The starting design is a 76-residue minibinder that lays two helices against its target, a polymerase nucleotidyl transferase domain-containing protein from Lachnospiraceae.

Target sequence: MCTKSELKIVLQEVENASKQLYGDKLNKIILYGSYARGDNTEESDIDIMIILDGDIDDVKKMRSLTAEMASNISIEQEVFLSIVLRDKKHFEDSLDFLPFYQNIEREGITVYG

Starting binder: MLEDLQDELKQVQLVKGFLVKELISLLRAGDGSKAKTIRVLIRKIPKAEAAIANYKRMIREEKKRIARENGIPFHN

Computed backbone of the complex, before any changes:
């Protein structure tokens, strides 16, 4: 169950935790998927893309800590958080070719950045 | 595209691991005040498992597509 008020709380928690975890590498946080479109159900995942400054190696180093963050917030707020972590170059290069990233650009809601 | 799918699979596998670890911890503790949290975890873990299965299927299909494009035989 995730109301608009509960969604706001979850997004604030994601932003706060991301600032602590990634520091000045944090470029952007985007809400996408059904919650961004407004067609979510009670059982829908909250879909988040986090974009980091830095390269793919910086992103790979952060995967386990990002999964722990997502799990902790999911448990505390009783939601299921789906976080996709990407470097900025990969995101920008993919916008021209991959429908997934084009949908995020069109439909996504910027949470941070 | 294959790299994105592999990254997403790895991420969901890690998340499932943390959820399962927490569920086991709460069940062992026997804290009745956590019954709601336990119910949420019992619902979320199967969703993570379904996502893992779906990503594995998508990765298999993408590997078949790439093999065909490069003229390399694909083995199941």
């Amino acid at each position: 169950m995730c109301t608009k008020s509960e969604l706001k709380i979850v997004l604030q928690e994601v932003e706060n935790a991301s600032k602590q975890l990634y520091g000045d590498k944090l470029n952007k946080i985007i809400l996408y998927g059904s919650y961004a479109r407004g067609d979510n159900t009670e059982e829908s995942d909250i879909d988040i893309m986090i974009i980091l400054d830095g390269d793919i190696d910086d992103v790979k180093k952060m995967r386990s800590l990002t999964a722990e963050m997502a799990s902790n917030i999911s448990i505390e707020q009783e939601v299921f958080l789906s976080i996709v972590l990407r470097d900025k170059k990969h995101f920008e290069d993919s916008l021209d070719f991959l429908p997934f990233y084009q949908n995020i650009e069109r439909e996504g809601i910027t949470v941070y950045g | 595209m294959l790299e994105d799918l592999q990254d997403e699979l790895k991420q969901v596998q890690l998340v499932k691991g943390f959820l399962v670890k927490e569920l086991i911890s709460l069940l062992r503790a026997g804290d009745g005040s956590k019954a709601k949290t336990i119910r949420v975890l019992i619902r979320k873990i199967p969703k993570a498992e379904a996502a893992i299965a779906n990503y594995k299927r998508m990765i298999r299909e993408e590997k078949k597509r790439i093999a065909r494009e490069n003229g390399i035989p694909f083995h199941n």

The binder's first helix begins with acidic residues facing the target's R63 and R86, then runs a row of hydrophobic side chains along the target helix that carries A67 and I75. Its second helix also touches target I75 and reaches the target loops around E78, F80 and D45. All structures and outcomes here come from a predictive model's assessment of the interface, and none has been confirmed by experiment.

Each mutant is compared with the parent sequence, meaning the best design up to that point. Swaps are always in the binder.

The first mutant, D7→I, replaces an aspartate that rests against target R63 and forms a salt bridge with it. It ranks lower. The model cannot place this binder with confidence, so the isoleucine's contacts are unknown, though losing a negative charge beside the arginine is a plausible cost.

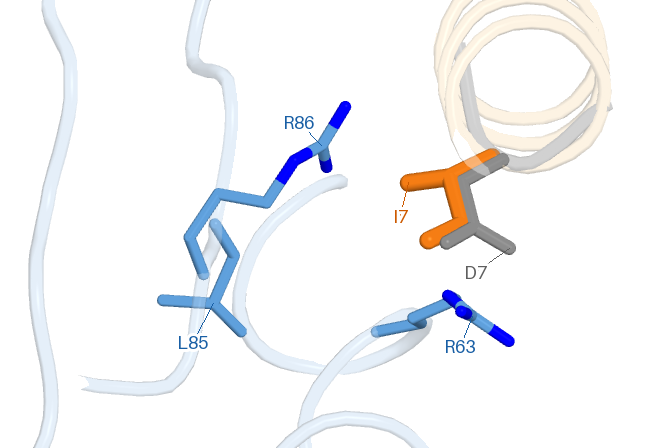
D7→I overlaid on the parent's pose, with the old side chain in gray, the new one in orange and target R63, L85 and R86 in blue. The close-ups each come from a single predicted structure, whose polar contacts are dashed; the text goes by what most predictions agree on, which may be fewer bonds.

E8→D shortens a first-helix glutamate that touches target V84 and pairs with target R86. The modelled interface improves greatly, and this becomes the parent sequence. D8 gives up V84 but keeps the salt bridge, while binder D4 now settles against target R86 and H90. The shorter acid probably lets this end of the helix sit closer without sacrificing the charge pair.

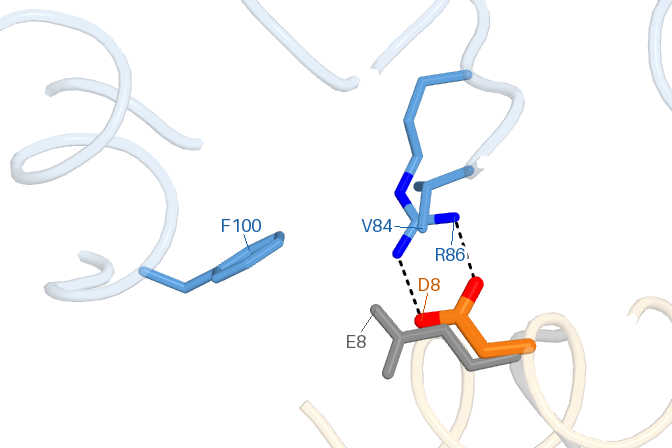
E8→D beside target V84, R86 and F100.

D7→N + L14→V changes two neighbors of target R63: the aspartate that pairs with it and a leucine that leans on it. This mutant is predicted to bind much more weakly. N7 holds R63 through a hydrogen bond in place of the salt bridge, V14 touches target S64 and A67, and binder Q11 comes against R63. A cost for neutralizing position 7 would agree with D7→I, but the two swaps cannot be separated here.

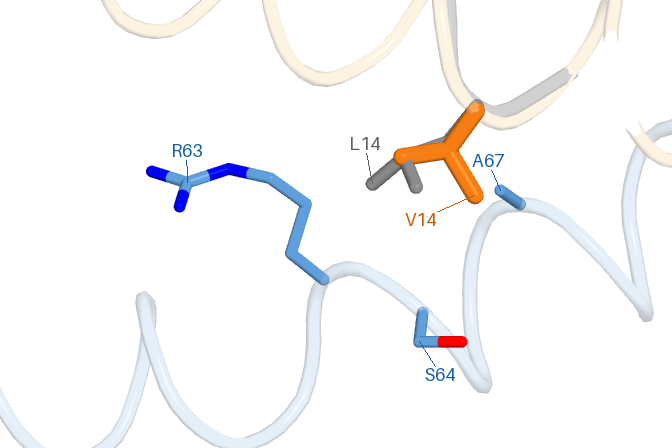
The L14→V swap with target R63, S64 and A67.

Farther along the first helix, F18→E puts an acid in place of a ring lying on target A67 and E68. The calculation disfavors it. The glutamate reaches the same residues but brings its negative charge close to that of E68. Repulsion, perhaps with the loss of a broad nonpolar surface, is the likely reason.

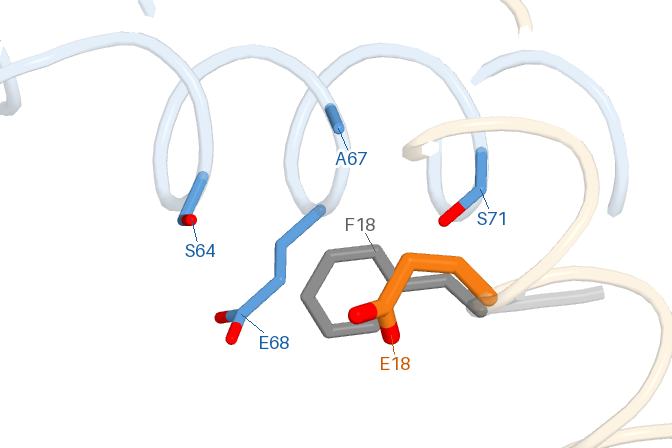
F18→E opposite target S64, A67, E68 and S71.

Q11→M replaces a glutamine that touches target T66 and hydrogen-bonds to the backbone of target R63. The mutant ranks far higher and takes over as the parent sequence. Methionine nestles among target R63, T66, A67 and L85, and binder D8 gains contact with target V84, although D7 no longer lies as snugly on R63. A flexible, nonpolar chain seems to fill this space between the target's helix and strand well enough to outweigh the lost hydrogen bond.

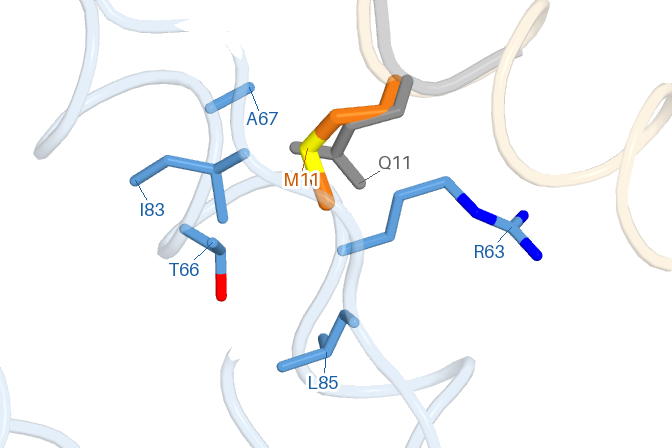
Q11→M among target R63, T66, A67, I83 and L85.

On the second helix, K36→H + K44→L exchanges two lysines. K36 forms a salt bridge with target E78, while K44 hydrogen-bonds to that residue's backbone and lies against E78 and V79. The pair is predicted to bind more tightly, and both swaps join the parent sequence. H36 touches E78 and hydrogen-bonds to it, L44 sits among target S74, I75, V79 and F80, and binder V15 picks up target S71 and F80. Leucine looks well matched to this largely hydrophobic patch, but neither swap can be credited alone.

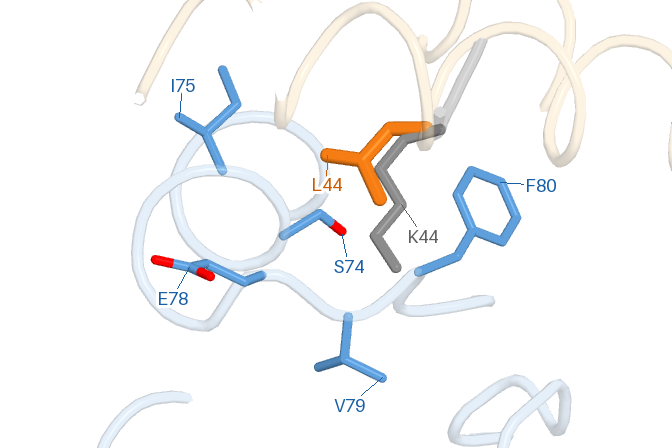
The K44→L swap with target S74, I75, E78, V79 and F80.

Y55→F removes the hydroxyl from a second-helix tyrosine that only grazes target V84. The ranking is essentially unchanged, and the parent stays. Phenylalanine makes no consistent contact with the target, which suggests that this position lies outside the working interface.

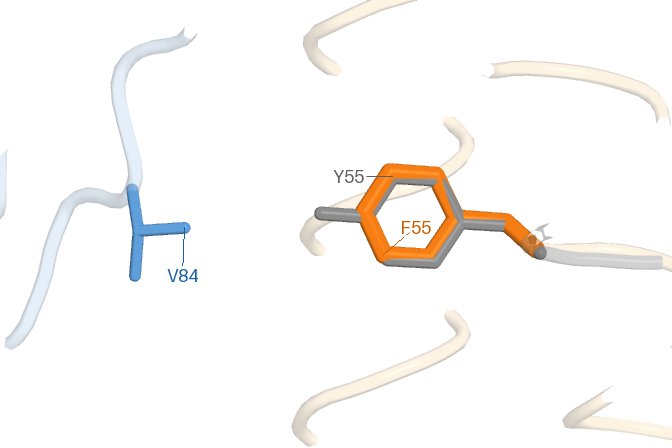
Y55→F near target V84.

K10→E reverses the charge of a first-helix lysine that sits against the similarly positive target R63. Predicted binding stays about level, so the swap is not kept. E10 does form a salt bridge with R63, and binder D7 rests against the arginine again. These contacts look helpful and do not explain the lack of a gain, although R63 already has an acidic partner in D7.

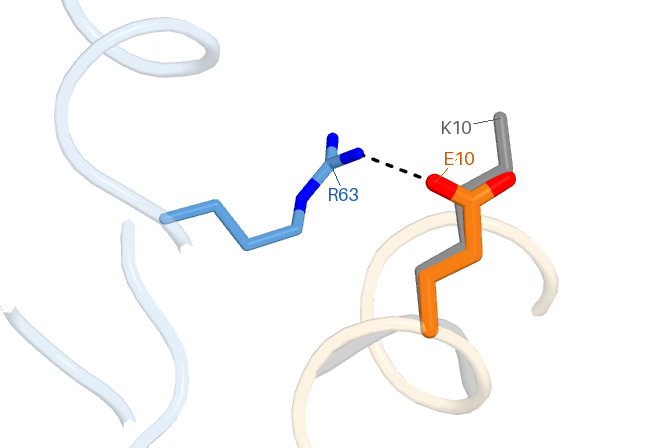
K10→E next to target R63.

L19→T puts a smaller, more polar residue where a first-helix leucine meets target S71 and I75. By the model, this mutant is far less likely to bind. No reliable placement emerges, so its contacts cannot be read. Threonine may be too short to cover I75, and its branching next to the backbone also suits a helix less well.

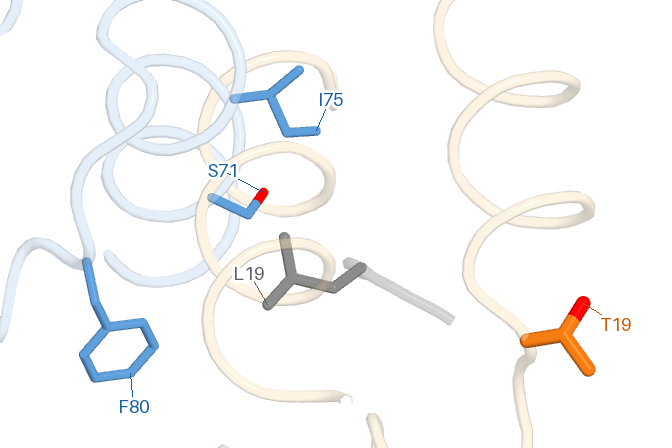
L19→T superimposed on the parent's pose, with target S71, I75 and F80.

L14→Q introduces an amide where leucine lies across target R63, S64 and A67. The calculation has no clear preference, and the parent keeps its leucine. Glutamine loses A67 but stays against R63 and S64, adding a hydrogen bond to the S64 backbone. That polar contact may offset the nonpolar one it gives up.

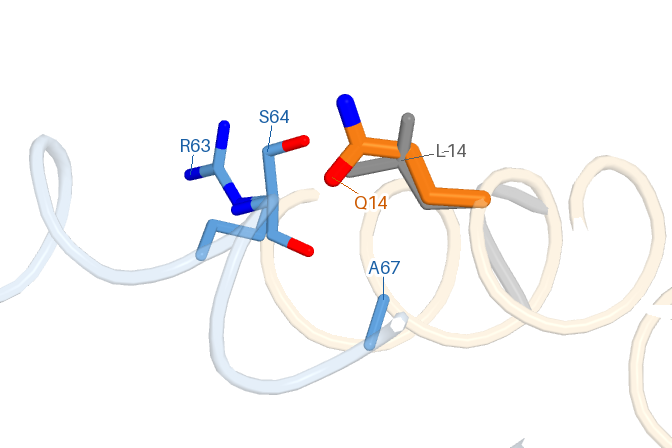
L14→Q alongside target R63, S64 and A67.

K10→E + L19→F combines the charge reversal beside target R63 with a ring in place of the leucine on target S71 and I75. The mutant ranks about even with the parent and is set aside. E10 again pairs with R63, while F19 spreads over target S71, S74, I75 and F80. Among its binder neighbors, F18 gains target S71, but V15 loses F80 and E22 loses I75. Since K10→E alone is neutral, position 19 appears to tolerate a larger hydrophobic group, which may simply take over contacts from nearby residues.

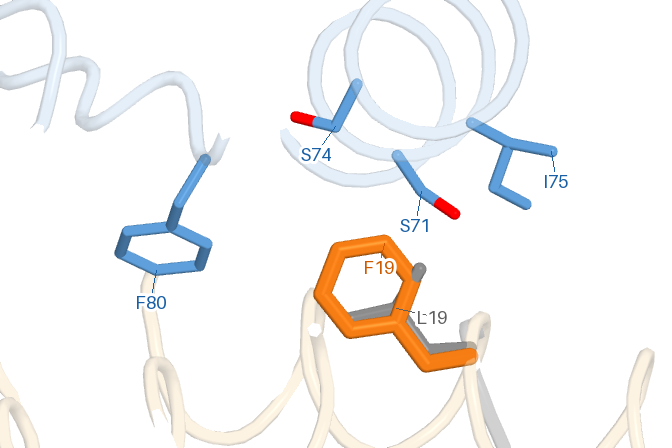
The L19→F swap with target S71, S74, I75 and F80.

V12→L enlarges a first-helix valine that just brushes target F80. The modelled interface is about as good as before, and valine stays. Leucine does make fuller contact with F80, but binder V15 and L44 already touch that ring, so there may be little left to gain.

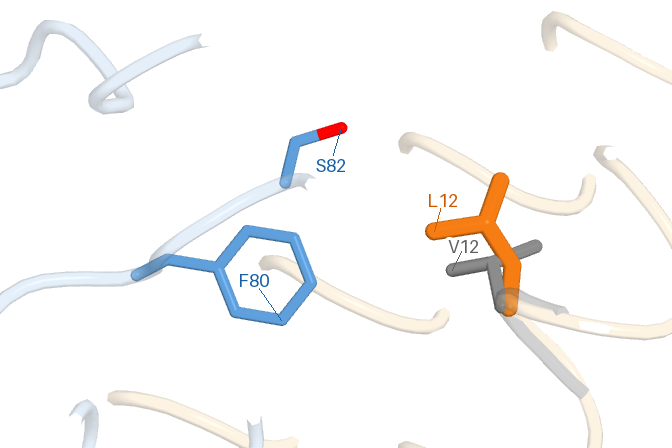
V12→L near target F80 and S82.

R43→Y replaces a second-helix arginine that forms a salt bridge with target E78. Predicted binding hardly moves, leaving the parent in place. Tyrosine only skims target E42, E43 and E78, while binder V40 gains contact with target I75. The salt bridge seems dispensable, perhaps because binder H36 also engages E78.

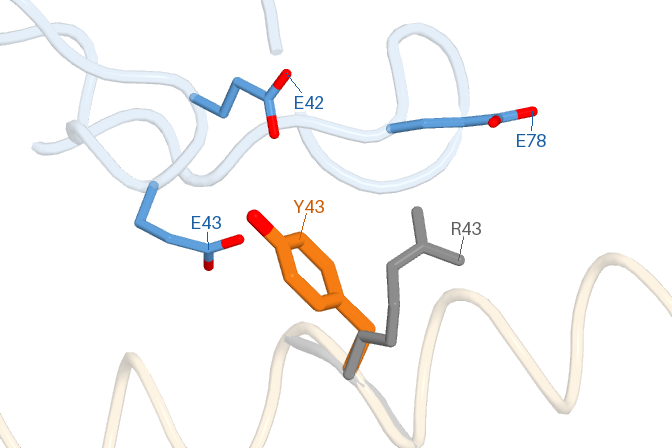
R43→Y with target E42, E43 and E78.

One helical turn away, V40→L lengthens a valine resting on target E78. It ranks alongside the parent and is not carried forward. Leucine reaches target I75 as well as E78, but binder L44 loses touch with target V79, so the changes may cancel.

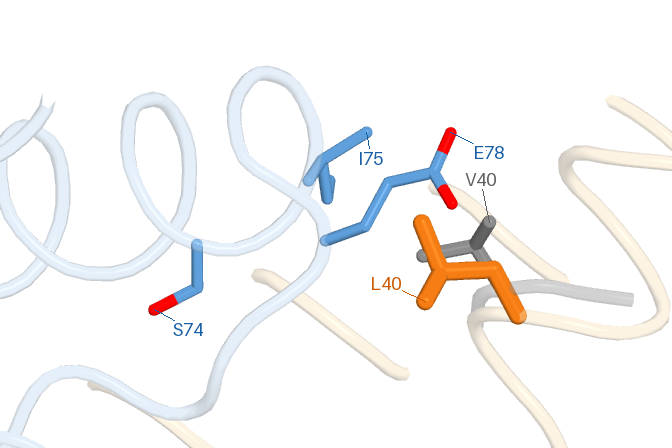
V40→L beside target S74, I75 and E78.

D4→Y + L44→S alters both helices. D4 lies against target R86 and H90, forming a salt bridge to R86 and hydrogen bonds to H90 and Y101, while L44 covers target S74, I75, V79 and F80. The modelled interface deteriorates.

Y4 touches target I56, R86, D87 and H90 and hydrogen-bonds to D87, but the aspartate's polar links are gone, and S44 scarcely reaches V79 and F80. Binder E3 gains target I56 and K60, whereas binder D8, M11 and V15 lose target V84, L85 and S71, respectively. The disrupted polar network, the uncovered hydrophobic patch or both could be responsible.

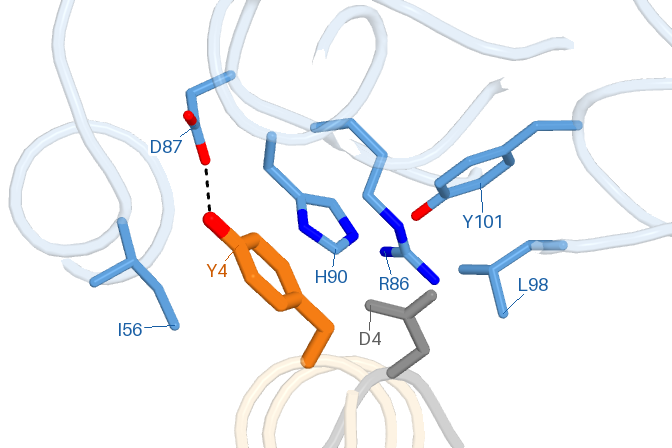
The D4→Y swap amid target I56, R86, D87, H90 and Y101.

L14→M puts an unbranched chain in place of the leucine on target R63, S64 and A67. The calculation rates the two about equally, so the parent stands. Like glutamine, methionine keeps R63 and S64 and lets go of A67, suggesting that position 14 can spare that contact even without a new hydrogen bond.

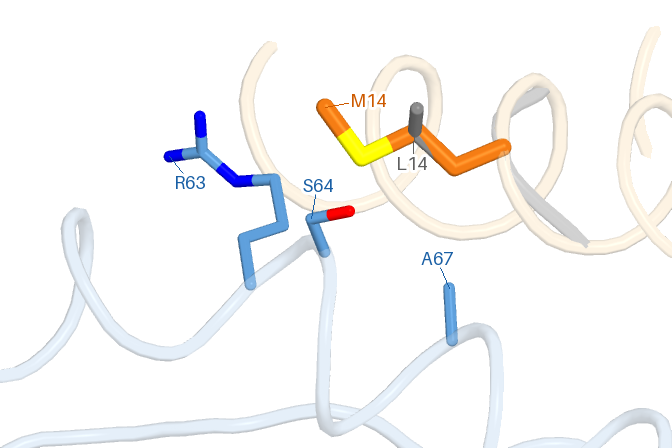
L14→M facing target R63, S64 and A67.

H36→R + L44→I changes the histidine hydrogen-bonded to target E78 and the leucine on target S74, I75, V79 and F80. The mutant is predicted to bind about as tightly as the parent and is not adopted. R36 forms a salt bridge with E78, I44 retains only S74, and binder V15 loses target F80. The charge pair might compensate for the thinner packing, or both swaps might matter little.

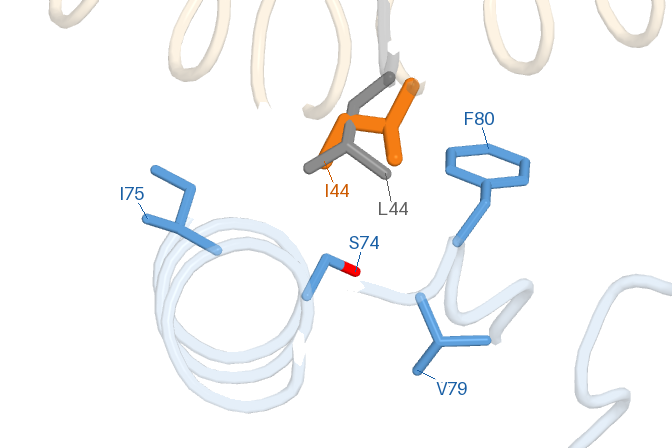
The L44→I swap with target S74, I75, V79 and F80.

The best design overall is therefore E8→D + Q11→M + K36→H + K44→L. It ranks far above the starting design, and its interface is predicted with confidence.

Final binder: MLEDLQDDLKMVQLVKGFLVKELISLLRAGDGSKAHTIRVLIRLIPKAEAAIANYKRMIREEKKRIARENGIPFHN

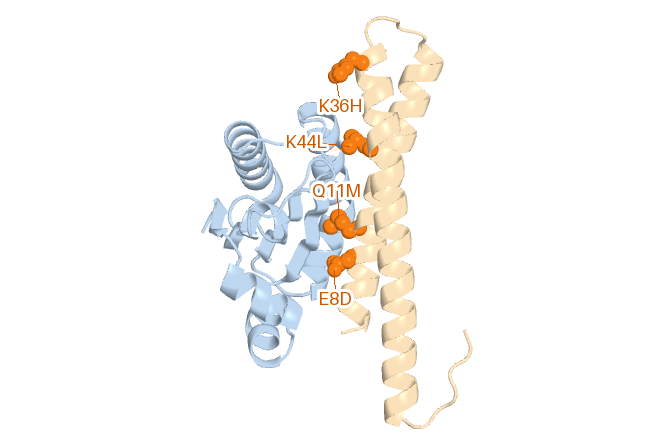
The whole final complex, with the target in pale blue, the binder in pale orange and the side chains that differ from the start as orange spheres.

For this target, the predictions favor a binder with acids at the start of its first helix and a hydrophobic face beyond them. Aspartate at position 7 pairs with target R63, and aspartate is strongly preferred to glutamate at position 8, opposite target R86. Binder D4 links target R86, H90 and Y101, though its contribution is never tested alone. On the hydrophobic face, the model prefers methionine to glutamine at position 11, reaching toward target L85, and a large nonpolar residue, leucine or phenylalanine, at position 19 over target I75.

On the second helix, the favored combination is a polar partner for target E78 at position 36 with a branched hydrophobic residue at position 44, near target S74 and F80. Binder positions 10, 12, 14, 40, 43 and 55 accept the single swaps tried with little predicted effect, even when a contact is added. The changes to avoid, by the model, are removing the charge at position 7, placing an acid at position 18 beside target E68, shrinking position 19 to a small polar residue, and giving up D4 and L44 together.